Engineer: The target is a four helix bundle protein from the Bacteroidota/Chlorobiota group.

Target sequence: MSLQNTFVQRTKLFVINVIKLYKELPNTTEAQIIGRQWVRCSSSVGANYRAACRARSQKEFSAKLSIVAEEADESIFWMEILIGVEIMSMEKLNYVFKEARKF

Starting antibody Fv, numbered sequentially along each chain: VH: EVQLLESGGGVVQPGGSLRLSCAASGFTFSNHDMNWVRQAPGRGLEWVSAIDFVTDITYYADSVKGRFTISRDNSKNTLYLQMNSLRAEDTAVYYCAKDLQGYNVTNIEENKEYWGQGTLVTVSS VL: DIVMTQSPLSLPVTPGEPASISCRSSQSLSEYELFTDLDWYLQKPGQSPQLLIYLVSIRASGVPDRFSGSGSGTDFTLKISRVEAEDVGVYYCMQDLEAPLTFGQGTRLEIK

Structure prediction before any mutation:
Amino acid sequence: MSLQNTFVQRTKLFVINVIKLYKELPNTTEAQIIGRQWVRCSSSVGANYRAACRARSQKEFSAKLSIVAEEADESIFWMEILIGVEIMSMEKLNYVFKEARKF
Amino acid sequence: EVQLLESGGGVVQPGGSLRLSCAASGFTFSNHDMNWVRQAPGRGLEWVSAIDFVTDITYYADSVKGRFTISRDNSKNTLYLQMNSLRAEDTAVYYCAKDLQGYNVTNIEENKEYWGQGTLVTVSS
Amino acid sequence: DIVMTQSPLSLPVTPGEPASISCRSSQSLSEYELFTDLDWYLQKPGQSPQLLIYLVSIRASGVPDRFSGSGSGTDFTLKISRVEAEDVGVYYCMQDLEAPLTFGQGTRLEIK
Repeated sequence: MSLQNTFVQRTKLFVINVIKLYKELPNTTEAQIIGRQWVRCSSSVGANYRAACRARSQKEFSAKLSIVAEEADESIFWMEILIGVEIMSMEKLNYVFKEARKF
Repeated sequence: EVQLLESGGGVVQPGGSLRLSCAASGFTFSNHDMNWVRQAPGRGLEWVSAIDFVTDITYYADSVKGRFTISRDNSKNTLYLQMNSLRAEDTAVYYCAKDLQGYNVTNIEENKEYWGQGTLVTVSS
Repeated sequence: DIVMTQSPLSLPVTPGEPASISCRSSQSLSEYELFTDLDWYLQKPGQSPQLLIYLVSIRASGVPDRFSGSGSGTDFTLKISRVEAEDVGVYYCMQDLEAPLTFGQGTRLEIK
């Protein structure tokens, strides 16, 4: 399996784990608003990484990877917010945070 | 109960080879990053190598890169370290360790870091 | 490589008294405000290392609350509020911000 396909699996697993953690959020308005933003940007990481692997030019590849990096950073931002408002712990978020940092 | 049991250590001459094994039980082996860490006699800890559980991408300390190869066999729940071109400075107790960065969201009780008891490698003329 | 420097390297203590171990990194470990990749390990005599503290201040499972960690940037501290005989061993800090993962030299805690 190519290294490119390996990272497609890695970003997919990241999205799956974000969604699993999202399901653990309380049903309060603030948790659901934050959680939906978190899932949106995290899903975009996976989708755009997959698109980058199918790019037809170096320019398109670079553009897609830039989006991946931006959305991964936004995912980190929302994780920091979840911790800061005490909705979710650093313990629970450790894995997905460390994965997002690699993208 | 998680158990990690290293084996394959011994005495070898410089330039020789050894293959270390780490037999794992008590957790879902394929779901965890695995690491080798060594400790020279009377010295501190030195990270040697890691293998990523998702991708099987391997990482190495500069001191062993090109000479050591980490691998695993998920069907046997066993981690390996192939050590070639051994040097005197490779003399150490070698530990395998599970989850040095601790993660697997789907199985929180398995997200605990564990170390084996170590196996001694002595490289001497 | 990130160099981790511990002090003191030898720490004799009287049971029941506090102990403090310092760790300094050669570059900041605080890339993000909340996730600082600094861990503490204990290796008791004749045993393998065991994780005590991760992410600067979070105690690993089963670690007594007399152990606490603090710090940020390049400066970190492990404190034991009341040392017990079972706390004897060598303490290591470790960074897991980037490969190669690196440990401090170790601090040997002994009962005097």

Analyst: All structures and changes in binding here are computed predictions, with no measurement to confirm them.

Engineer: What happens with heavy Q101D in CDR-H3 and light F35I in CDR-L1?

Analyst: Predicted affinity decreases sharply, so the starting design remains the current lead. Heavy Gln101 only grazes target Lys98, while light Phe35 lies against a hydrophobic patch of target Ile83, Met90, Leu93 and Phe97. A shorter, branched isoleucine may cover that patch poorly, but the mutant has no reliable pose, and either edit could be responsible.

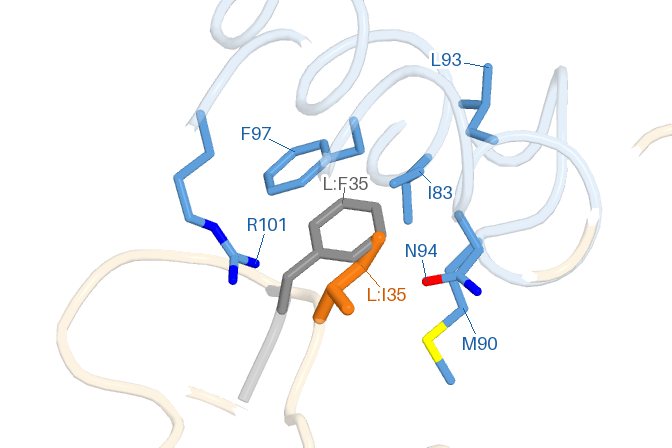
Light F35I near target Ile83, Met90, Leu93 and Phe97, with the old side chain gray, the new one orange and target residues blue. Only one of the repeated predictions is pictured each time, with dashes for its possible hydrogen bonds; only those that persist from model to model count as bonds in the text.

Engineer: How about heavy V105A in CDR-H3 with light Y32R in CDR-L1?

Analyst: That pair is expected to reduce affinity and is dropped. Heavy Val105 packs against target Asn17, Leu21 and Tyr95, and light Tyr32 against target Ile76, Phe97 and Arg101. Alanine offers less nonpolar surface, and arginine could repel target Arg101, though without a dependable pose both explanations are tentative.

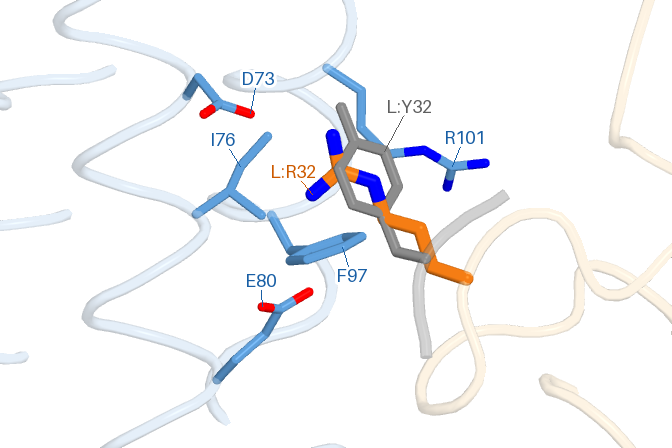
Light Y32R beside target Ile76, Phe97 and Arg101.

Engineer: And heavy T106L in CDR-H3 with light L34Y in CDR-L1?

Analyst: This mutant comes out ahead in the prediction and becomes the current lead. Heavy residue 106 shifts its contact from target Lys20 to Asn17. Light Tyr34 keeps leucine's contacts with target Glu80 and Ile83 and also reaches Met90, which light Leu55 now touches too. The larger ring plausibly buries more nonpolar surface, although the edits share the credit.

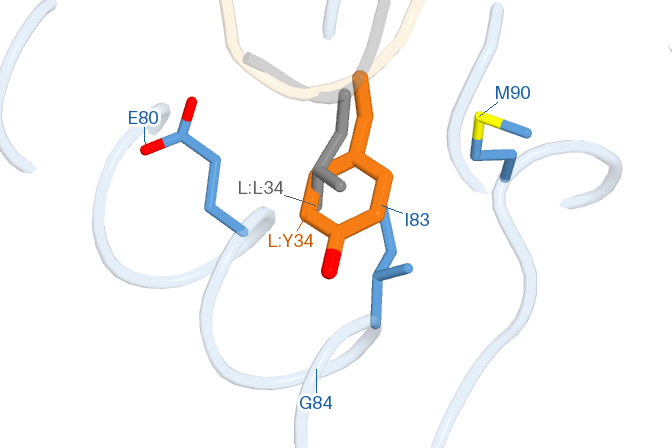
Light L34Y among target Glu80, Ile83, Gly84 and Met90.

Engineer: What do heavy Q101Y and L106I do together in CDR-H3?

Analyst: Predicted affinity is essentially unchanged, and neither is kept. Heavy Tyr101 makes a hydrogen bond involving backbone with target Lys98, but heavy Ile106 hardly reaches target Asn17, where leucine rests. A gain and a loss may cancel.

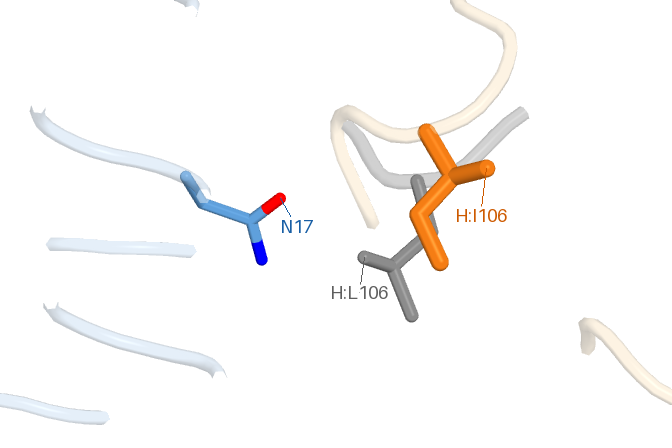
Heavy L106I next to target Asn17.

Engineer: What about light Y32V and F35N, both in CDR-L1?

Analyst: They are expected to hurt badly, so the current lead stays. The two original rings both contact target Phe97 and together cover a surface including Ile76, Ile83 and Met90. No trustworthy pose emerges, but a small valine and a polar asparagine probably leave much of it uncovered.

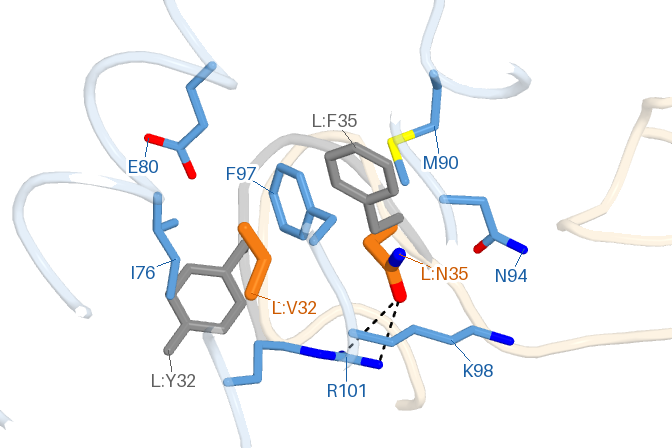
Light F35N and Y32V near target Ile76, Met90, Asn94 and Phe97.

Engineer: Suppose light Y34V is paired with light I58K in CDR-L2?

Analyst: The mutant falls far behind in the prediction and is set aside. Light Tyr34 and Ile58 both touch target Met90, and Ile58 also meets target Glu91. Lysine might pair with that glutamate, but both edits risk weakening the nonpolar cover on Met90. The pose is too uncertain to tell.

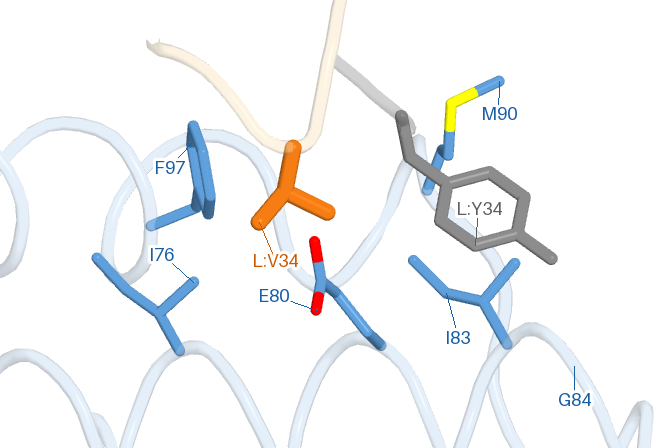
Light Y34V, laid onto the earlier design's pose, near target Glu80, Ile83 and Met90.

Engineer: How does heavy G102K in CDR-H3 fare with light Y34L?

Analyst: A large drop in affinity is predicted, and both are discarded. Heavy Gly102 just brushes target Lys98, so lysine could add crowding and charge repulsion. There is no reliable pose to check, but the starting design docks with light Leu34, which casts more suspicion on the lysine.

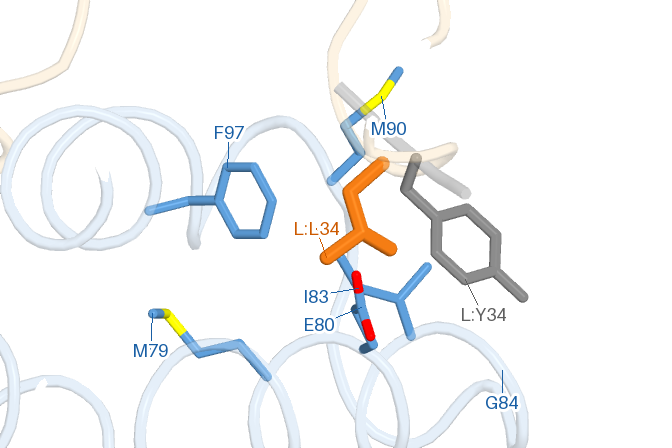
Light Y34L beside target Glu80, Ile83 and Met90.

Engineer: What comes of light Y32S with F35Y?

Analyst: They come out about level in the prediction, leaving the current lead in place. Light Ser32 retains only target Phe97. Light Tyr35 loses target Leu93 but keeps the rest of its patch and hydrogen bonds to the backbone of Met90 and Asn94. Those bonds may offset losses that include the salt bridge from light Asp37 to target Arg101. Evidently position 32 can do without a ring in this combination.

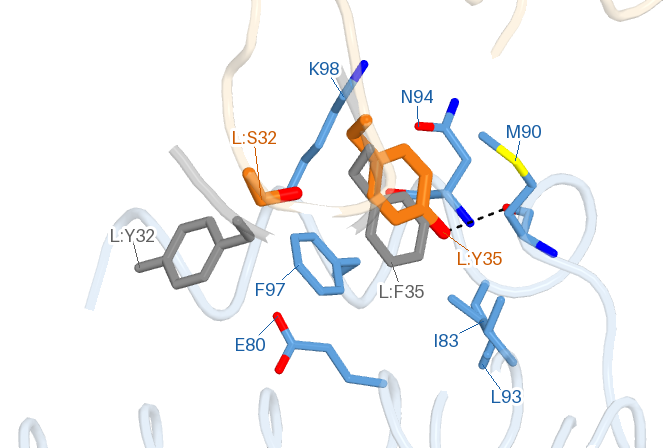
Light F35Y and Y32S near target Ile83, Met90, Asn94 and Phe97.

Engineer: And heavy D52W in CDR-H2 with heavy Y103R in CDR-H3?

Analyst: Predicted affinity decreases, so neither carries forward. Heavy Trp52 trades a salt bridge with target Arg10 for packing against Phe7, Arg10 and Lys102, while heavy Asp33 picks up salt bridges to the latter two. Heavy Arg103 rests on target Tyr95, which tyrosine only skims, but heavy Phe53 loses that contact. With so much gained, the contacts don't readily explain the decline.

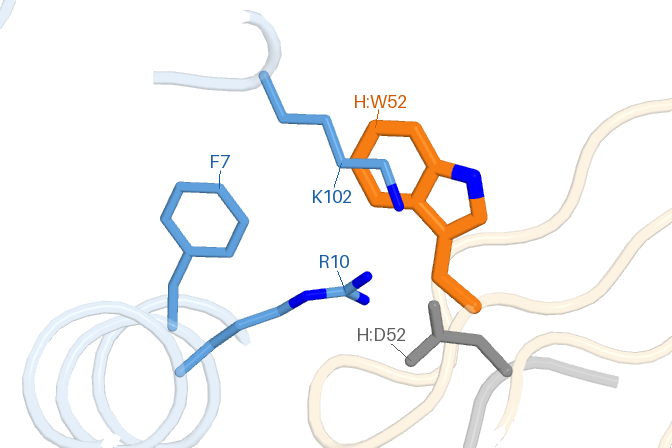
Heavy D52W among target Phe7, Arg10 and Lys102.

Engineer: What if heavy D52N is combined with light F35M?

Analyst: Affinity is expected to stay about the same, and the current lead holds. Neutral heavy Asn52 gives up the salt bridge to target Arg10. Light Met35 keeps target Met90, Asn94 and Phe97 but loses Ile83 and Leu93. New packing by heavy Gln101 and Tyr103 may compensate, and flexible, nonpolar methionine seems a workable substitute for the ring.

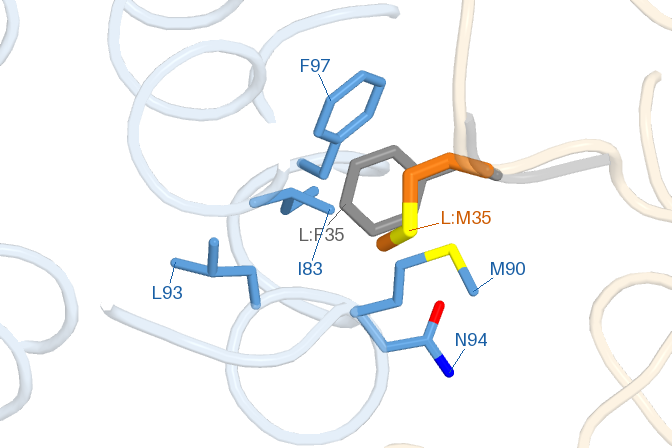
Light F35M against target Met90, Asn94 and Phe97.

Engineer: How do light D37N in CDR-L1 and light L55K in CDR-L2 do?

Analyst: They are expected to reduce affinity greatly and are not retained. Light Asp37 forms salt bridges with target Lys98 and Arg101, and light Leu55 sits against target Met90 and Asn94. Removing that negative charge while putting a positive one beside methionine probably suits this surface poorly, though no credible pose is available to show it.

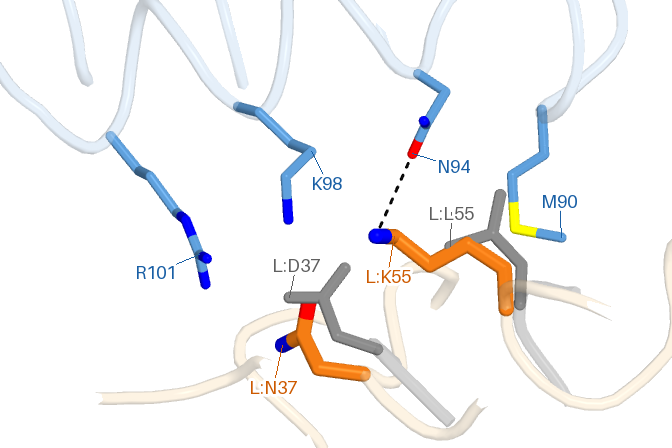
Light L55K and D37N near target Met90, Asn94, Lys98 and Arg101.

Engineer: What about heavy L106T with light Y34V?

Analyst: This one comes out behind in the prediction, so heavy Leu106 and light Tyr34 stay. Heavy Thr106 returns from target Asn17 to Lys20. Light Val34 still touches target Ile83 and Met90 but misses Glu80, and light Leu55 loses Met90. Valine may be too short here, though the threonine could also contribute.

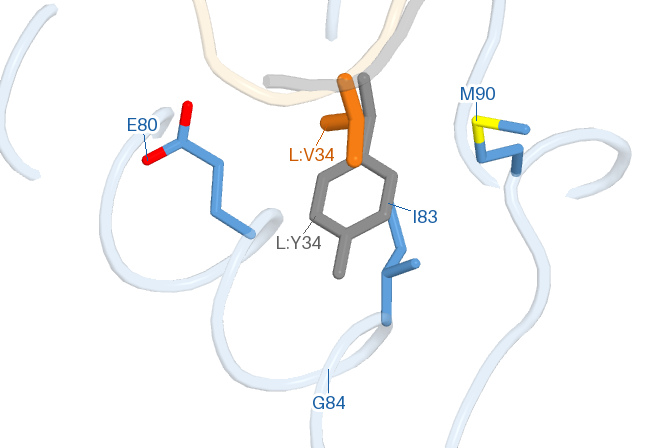
Light Y34V near target Glu80, Ile83 and Met90.

Engineer: And heavy V54I in CDR-H2 with light I58V?

Analyst: The pair is expected to enhance affinity and becomes the current lead. Heavy Ile54 meets target Arg10 and Leu13 as valine does, while light Val58 keeps target Glu91 and releases Met90. Heavy Tyr103 gains packing on target Leu13 and a backbone hydrogen bond with Asn17, and heavy Gln101 settles on target Tyr95. Other contacts lapse, including light Tyr54's hydrogen bond to target Glu91. These small size changes may reseat the antibody, but neither can be credited alone.

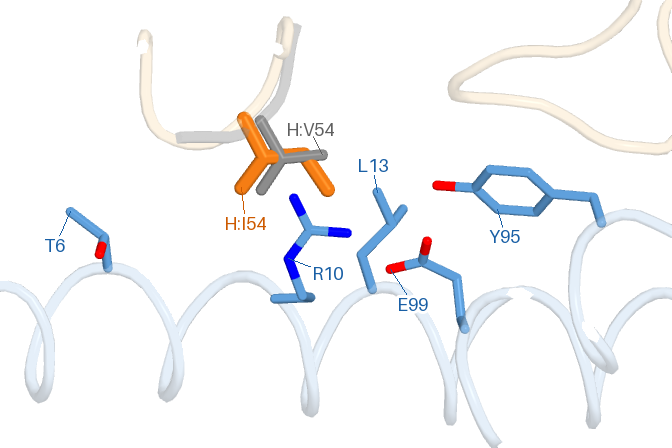
Heavy V54I beside target Arg10 and Leu13.

Engineer: What is the effect of heavy T55H in CDR-H2 with heavy Q101E?

Analyst: They are expected to hurt and are left out. Heavy His55 keeps target Thr6 and adds Gln9. Heavy Glu101 stays on target Tyr95 but exchanges glutamine's hydrogen bond to the Glu91 backbone for one to Asn94. A negative charge near target Glu91 may be costly, which would also fit the Q101D mutant, although neither edit appears alone.

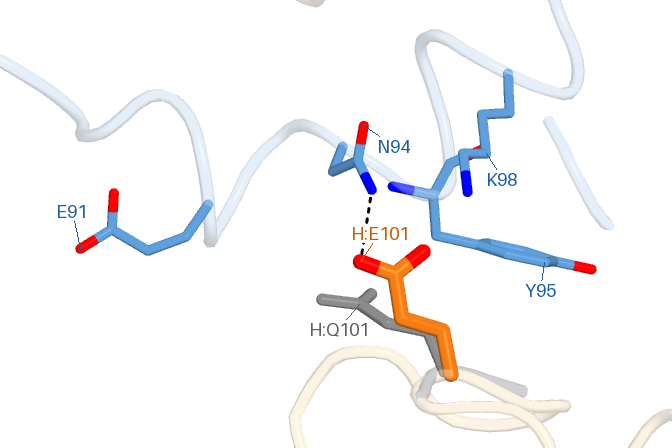
Heavy Q101E among target Glu91, Asn94, Tyr95 and Lys98.

Engineer: How about heavy Q101N and N104D, both in CDR-H3?

Analyst: Predicted affinity increases, and both edits are kept. Heavy Asn101 stays neutral and holds target Tyr95, though it loses the hydrogen bond to Glu91. Heavy Asp104 forms a salt bridge with target Lys20, which asparagine scarcely touches. That charge pair is a likely contributor, but the edits are not separated.

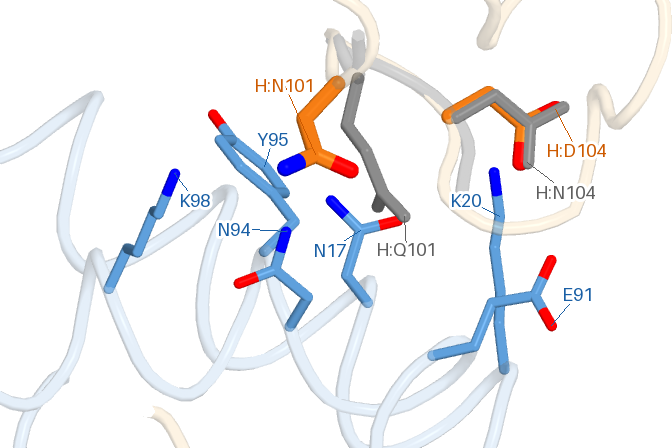
Heavy Q101N and N104D near target Asn17, Lys20, Glu91 and Tyr95.

Engineer: Which design is best overall?

Analyst: That mutant, which comes out far ahead of the start in the prediction and has a confidently modelled interface. It carries heavy V54I, Q101N, N104D and T106L, plus light L34Y and I58V.

Final sequence: VH: EVQLLESGGGVVQPGGSLRLSCAASGFTFSNHDMNWVRQAPGRGLEWVSAIDFITDITYYADSVKGRFTISRDNSKNTLYLQMNSLRAEDTAVYYCAKDLNGYDVLNIEENKEYWGQGTLVTVSS VL: DIVMTQSPLSLPVTPGEPASISCRSSQSLSEYEYFTDLDWYLQKPGQSPQLLIYLVSVRASGVPDRFSGSGSGTDFTLKISRVEAEDVGVYYCMQDLEAPLTFGQGTRLEIK

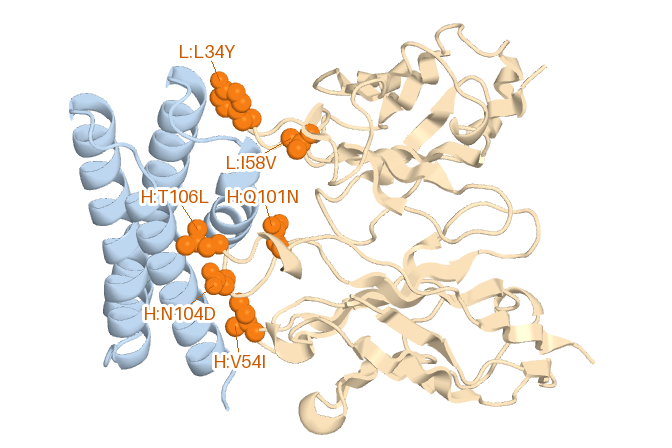
The final complex, with the target pale blue, the binder pale orange and side chains that differ from the start as orange spheres.

Engineer: So what does this target want from a binder?

Analyst: The predictions favor broad nonpolar cover over target Ile83, Met90, Leu93 and Phe97, from light Tyr34, Phe35 and Leu55. Tyrosine or methionine can serve at light 35, and light Tyr32 extends the cover to target Ile76. On the heavy side, Phe53, Ile54, Tyr103 and Val105 supply rings and aliphatic groups for target Leu13, Leu21 and Tyr95, while Leu106 ends up against target Lys20 and Glu24.

They also favor acids facing the target's basic residues: light Asp37 at Lys98 and Arg101, light Asp96 at Lys98, heavy Asp104 at Lys20 and, less critically, heavy Asp52 at Arg10. Heavy 101 appears best left neutral.

The changes to avoid are isoleucine or asparagine at light 35, valine at light 34, loss of the charge at light 37, and new positive charges at light 32, 55 or 58 or heavy 102 or 103. Every edit comes paired with another, so these are predicted trends rather than proven effects of single residues.